Scientist: The target is a helix-turn-helix domain-containing protein from Actinomycetes, with this sequence: MSTQVAEMWIPTTETFAARLALIRWRMGWNMKEAALACGFPQQVWRGWELHNRSPRHFAEIAQQISERTGVDDYWIMTGKQNAPRPDGPEGIHDGVRPKGFEPPTF

The starting binder is a nanobody, numbered sequentially along its chain: DVQLVESGGGLVQPGGSLRLSCAASGYTFSDYSMGWFRQAPGKEREFVVAIRPDGSTKDAVSLEGRFTISRDNAKNTVYLQINSLRPEDTAVYYCASRYAGSLERAPNPQTMQYWGQGTLVTVSS

Predicted complex (target, then binder):
């Protein structure tokens, strides 16, 4: 007779859709606002997030989202952290959000 | 190529007032929330005040209402009026903007999409 063990669910950011939802939550955007803020049609963004579609030019799409949000483009594409980077100079205040901020760590 | 350019910083005496300006270009200004942040030497950048496209404002509670933001959509410009200046107000002041979001979030430098170069305000006798 086996003992029933409750299975617990752990949220992950394994999918591109989940990573987009996390970005939107941090920014306080709905999907329309996120799409427009990042320079995409609303229906394209909804395809990524609601239907788990993959972009055809994923690196370029991730870079564009990264430039508009400051989220690391490698993490956007893969869900993984990059290798540690050398400390950068204090040049991040030039009016454009610099690429290279580390993604959230749990 | 979005640009935010601050001006109006300088040296002022305690108790004085100063008005900062931030001119924006390269996007549809009326779609964006604008904010002011500041960074004192050795400290993290902190929120001062923000204004949404509809003119509603939010300010940092710790600043006791001494900081007032306004916007002029015809000139694509946001202003910061600083009154009753204190030595602890000495900092580099940054204009920042982000696409206006309909979901409430605490003001945070990491959620800003565009930043100006900063303008230095020094308060000393």

How does it sit?

Colleague: It docks through CDR3. Its Y99 lies against target W29, E33, L36 and A37, while its S102 and L103 hydrogen-bond to target E33 and G28. Binder R98, R105, Q110 and T111 meet the target's helical W25–M27 stretch, and binder Q113 reaches target W29 and R68. All structures and outcomes here are computed, with no experimental confirmation.

Scientist: What do R98K, P109R and M112L do to the binder?

Colleague: They are predicted to diminish binding sharply, leaving no reliable pose. Binder R98 hydrogen-bonds to target M27's backbone, which a shorter lysine may not reach. The other two positions have no stable target contact to lose.

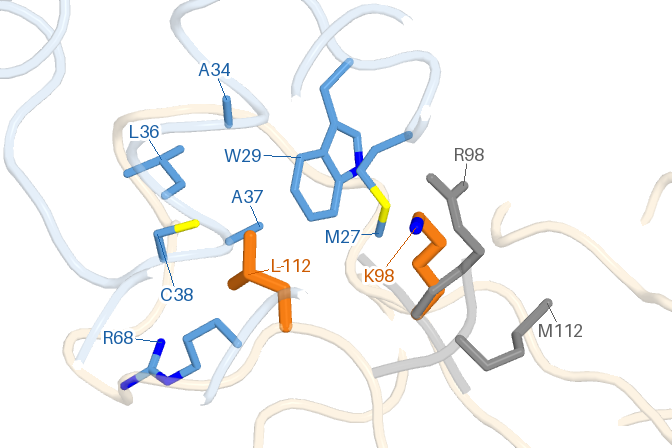
R98K and M112L overlaid on the baseline pose near target M27, W29 and R68, with old side chains gray, new ones orange and target residues blue. In every panel, a dashed line is a polar contact in that particular model; only those that persist from model to model count as bonds in the text.

Scientist: And A100R with T111Y?

Colleague: The modelled interaction gets much weaker, and the placement becomes uncertain. Binder A100 grazes target W29 and E33, and binder T111 rests against target R26 and M27. Both replacements are bulkier, so crowding is possible.

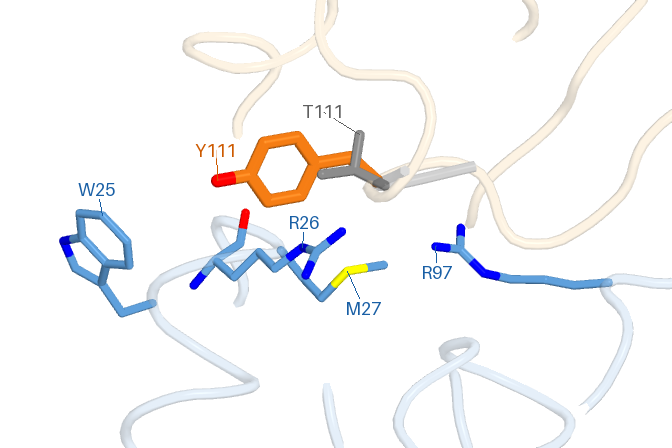
T111Y overlaid on the baseline pose beside target W25, R26 and M27.

Scientist: What about A100S, Q110Y and Q113Y?

Colleague: That variant underperforms badly in silico, without a convincing pose. The binder's glutamines hydrogen-bond to target R26 and the backbone of R68, and rigid rings may not reproduce that geometry.

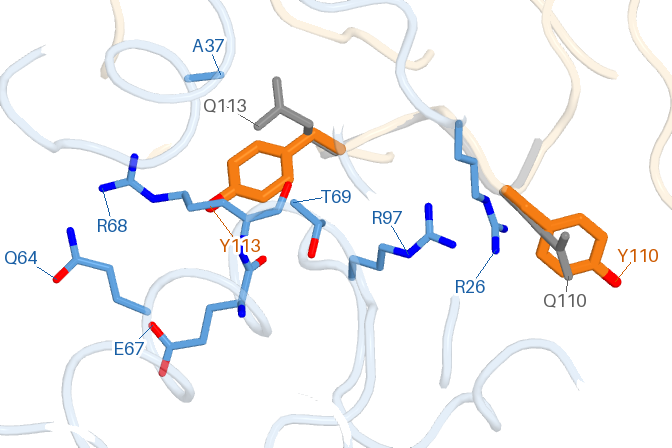
Q110Y and Q113Y overlaid on the baseline pose near target R26 and R68.

Scientist: Suppose we take R98Y and S102V.

Colleague: The pair is predicted to diminish binding greatly, and no clear docking emerges. Valine lacks the hydroxyl that binder S102 offers target E33, and tyrosine may forfeit the bond to target M27.

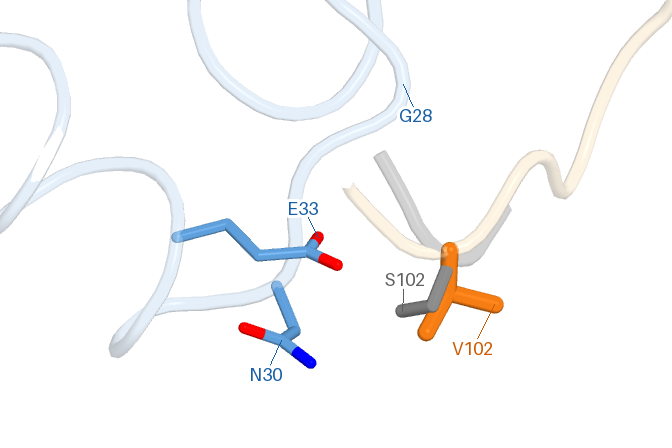
S102V beside target G28, N30 and E33.

Scientist: How do Y99R and S102G fare?

Colleague: The modelled interaction gets far weaker, with no dependable pose. Arginine puts a flexible, charged chain where a ring covers the largely hydrophobic patch of target W29, L36 and A37. Glycine also removes the hydroxyl facing target E33.

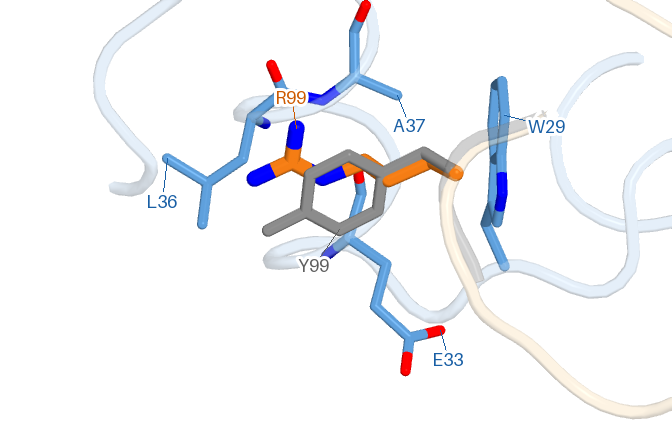
Y99R overlaid on the baseline pose against target W29, E33, L36 and A37.

Scientist: What happens with T111V and Q113K?

Colleague: They underperform heavily in silico, and the pose is unresolved. Valine keeps threonine's shape beside target R26 and M27 but loses its polarity. Lysine brings positive charge near target R68, which might repel it.

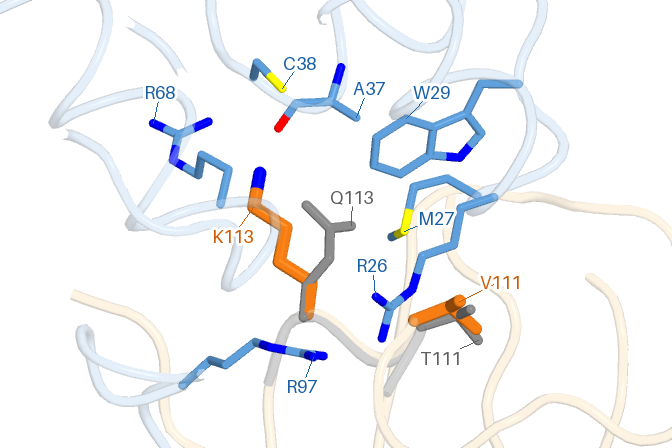
T111V and Q113K overlaid on the baseline pose near target R26, M27 and R68.

Scientist: And Y99F with A100L?

Colleague: Together they are predicted to diminish binding steeply, with no trustworthy placement. Phenylalanine keeps the ring, while leucine adds bulk where alanine just brushes target W29 and E33, perhaps more than fits.

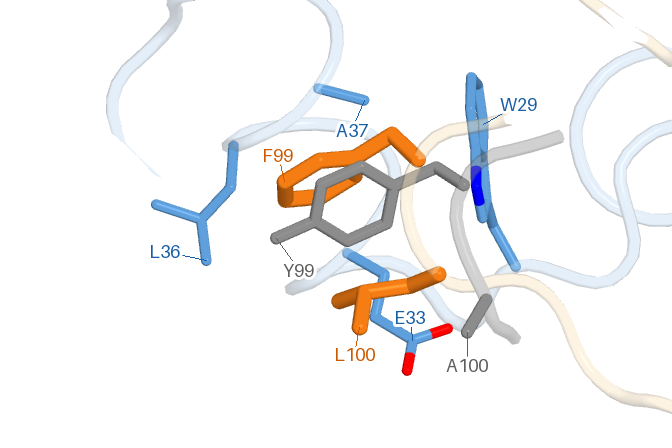
Y99F and A100L beside target W29, E33, L36 and A37.

Scientist: What about Y99F, L103N and M112Y?

Colleague: This combination is predicted to boost binding and becomes the baseline. Binder F99 keeps tyrosine's contacts, and binder N103 keeps the backbone pairing with target G28. Binder Y112 lightly touches target F101. The pose shifts, bringing binder R45 and W115 against target P103, while binder R105 leaves target G28 and binder Q113 leaves target W29. No single substitution can take the credit, but phenylalanine's presence here makes A100L the likelier problem in the previous variant.

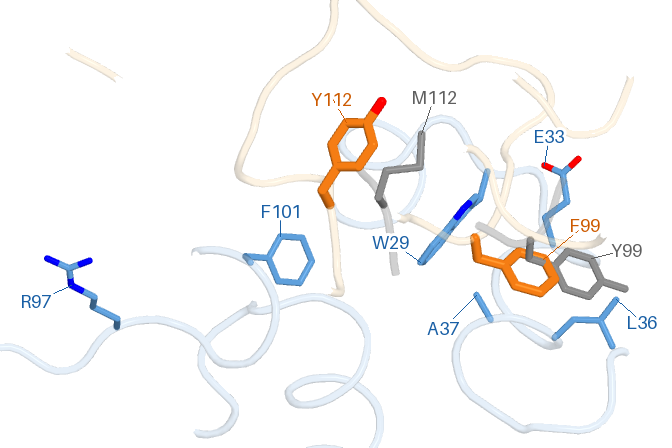
Y99F and M112Y with target W29, E33, L36, A37 and F101.

Scientist: From that baseline, what do Q113K and Y114D do?

Colleague: The modelled interaction gets much weaker. Binder Q113 bonds to target R68's backbone and rests on target F101, whereas lysine bonds to target E67's backbone and lies against E67 and R68. Aspartate loses binder Y114's faint contact with target R68 and G100. Either loss may matter.

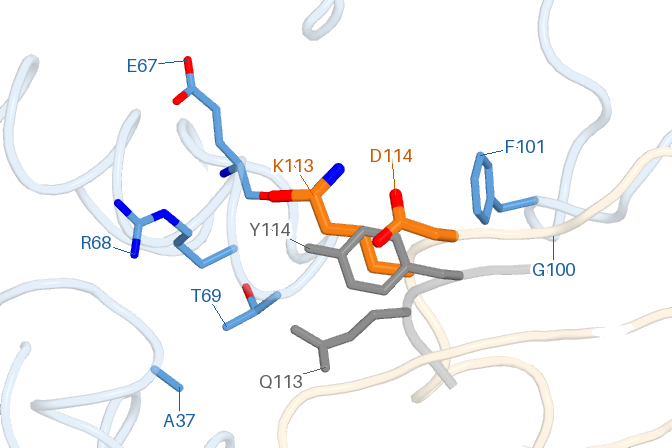
Q113K and Y114D near target E67, R68, G100 and F101.

Scientist: And A100N with Q113H?

Colleague: In silico, they underperform by a wide margin and give no settled pose. Asparagine enlarges the small residue beside target W29 and E33, and histidine may lack glutamine's reach to target R68's backbone.

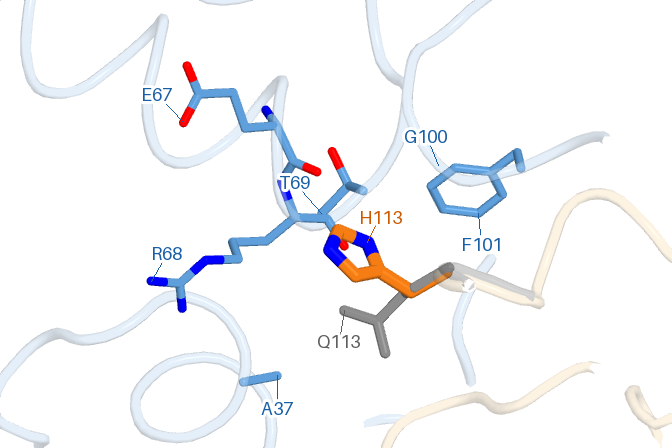
Q113H overlaid on the baseline pose near target R68 and F101.

Scientist: How about F99L, N103D and Q110L?

Colleague: They are predicted to diminish binding markedly, although most contacts persist. Binder L99 covers the same patch, binder D103 still pairs with target G28, and binder L110 bonds to target R26 through its backbone instead of its side chain. Binder R105 stops resting on target W25, but new contacts form with target R26, N30 and P104. The contacts don't readily explain so large a drop.

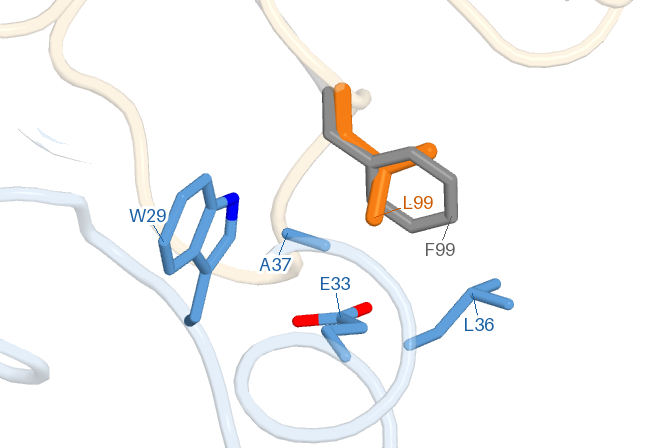
F99L against target W29, E33, L36 and A37.

Scientist: What comes of G101S and Y112S?

Colleague: The modelled interaction gets far weaker, and the docking is unclear. Binder G101 skims target G28, W29 and E33, where the loop may need glycine's small size or flexibility. The other substitution removes the ring near target F101.

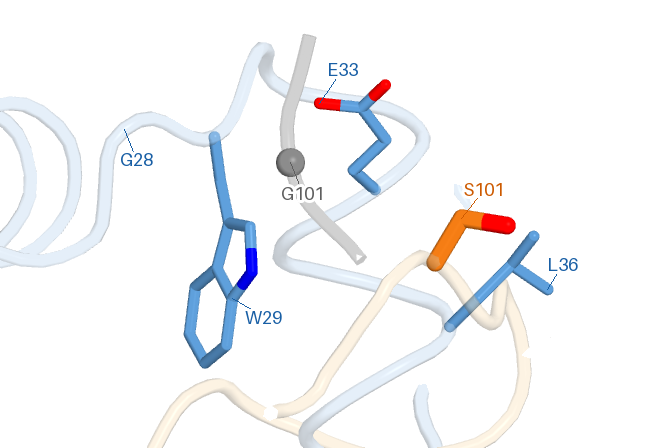
G101S overlaid on the baseline pose beside target G28, W29 and E33.

Scientist: And R105K with T111Y?

Colleague: That variant outperforms the baseline in silico and replaces it. Binder K105 still rests on target W25 and bonds to its backbone. Binder Y111 lies against target R26, possibly a favorable pairing of ring and cation, but gives up target M27. The contacts with target P103 also go, so the reason for the gain is unclear. T111Y fared badly alongside A100R, which again casts suspicion on binder position 100, though the baseline differs.

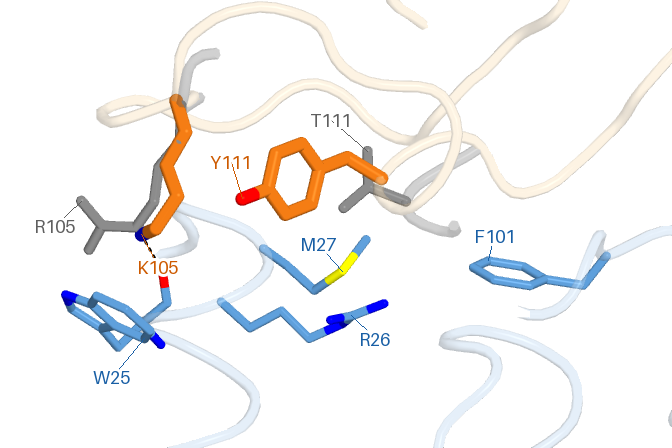
R105K and T111Y near target W25, R26 and M27.

Scientist: What if F99Y, N103L and Y111T restore those starting residues?

Colleague: The variant underperforms severely in silico. Binder Y99 keeps its backbone bond to target W29 but no longer rests on it, binder L103 loses target G28, and binder T111 trades target R26 for M27. Binder A100 settles against target E33, but binder S102 loses both bonds to it, suggesting the loop sits differently.

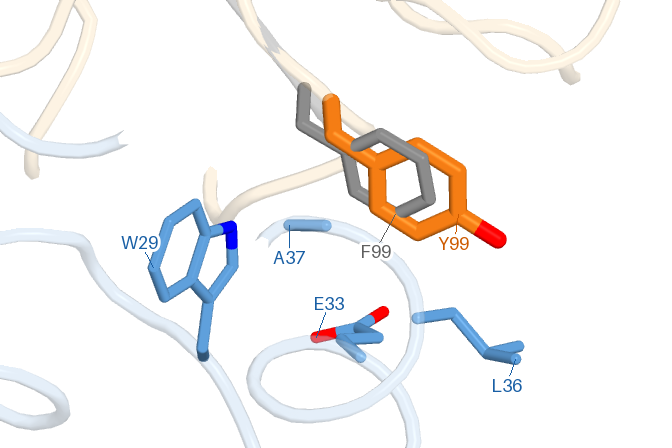
F99Y against target W29, E33, L36 and A37.

Scientist: What about F99T, S102T and Y114L?

Colleague: These are predicted to diminish binding drastically, leaving no credible pose. Threonine at 99 probably covers too little of the patch around target W29. At 102, an added methyl could crowd target G28 and E33, while leucine at 114 replaces only a marginal contact.

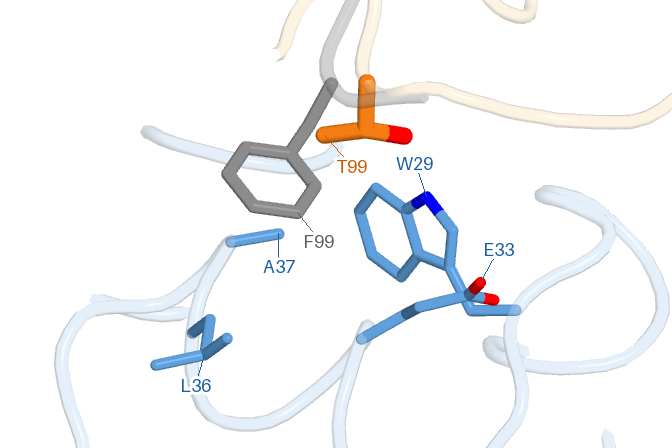
F99T overlaid on the baseline pose against target W29, E33, L36 and A37.

Scientist: And F99Y with E104D?

Colleague: The modelled interaction gets much weaker, with no firm placement. Tyrosine adds a hydroxyl at the largely hydrophobic patch, and aspartate shortens a residue that only grazes target G28. The starting design docks with tyrosine, so the contacts leave this result unexplained.

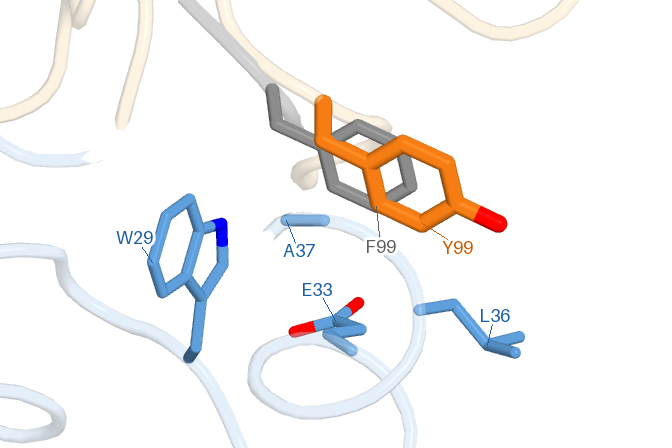
F99Y beside target W29, E33, L36 and A37.

Scientist: Which design comes out best overall?

Colleague: The one carrying Y99F, L103N, R105K, T111Y and M112Y. It far outperforms the start in silico, with a moderately confident predicted interface. Its sequence is: DVQLVESGGGLVQPGGSLRLSCAASGYTFSDYSMGWFRQAPGKEREFVVAIRPDGSTKDAVSLEGRFTISRDNAKNTVYLQINSLRPEDTAVYYCASRFAGSNEKAPNPQYYQYWGQGTLVTVSS

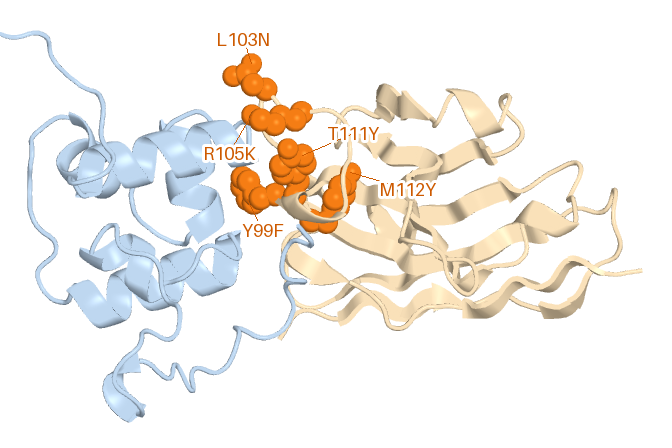
The final complex, with the target pale blue, the binder pale orange and side chains that differ from the start as orange spheres.

Scientist: So what does this target want from a binder?

Colleague: The predictions favor a CDR3 that follows the target's W25–W29 stretch with hydrogen bonds to its backbone. Binder position 99 suits an aromatic ring, phenylalanine in the best design, over target W29, E33, L36 and A37. Binder S102 supplies a small hydroxyl for target E33, and binder N103 pairs with target G28 through its backbone. Long, basic side chains at binder 98 and 105 reach the backbones of target M27 and W25. Binder Q110 and Y111 attend to target R26, and binder Q113 bridges target R68 and F101.

The predictions argue against enlarging binder A100 or G101, removing the ring at 99, or replacing R98, S102, Q110 or Q113. Since substitutions always come in groups here, each of those preferences remains an inference.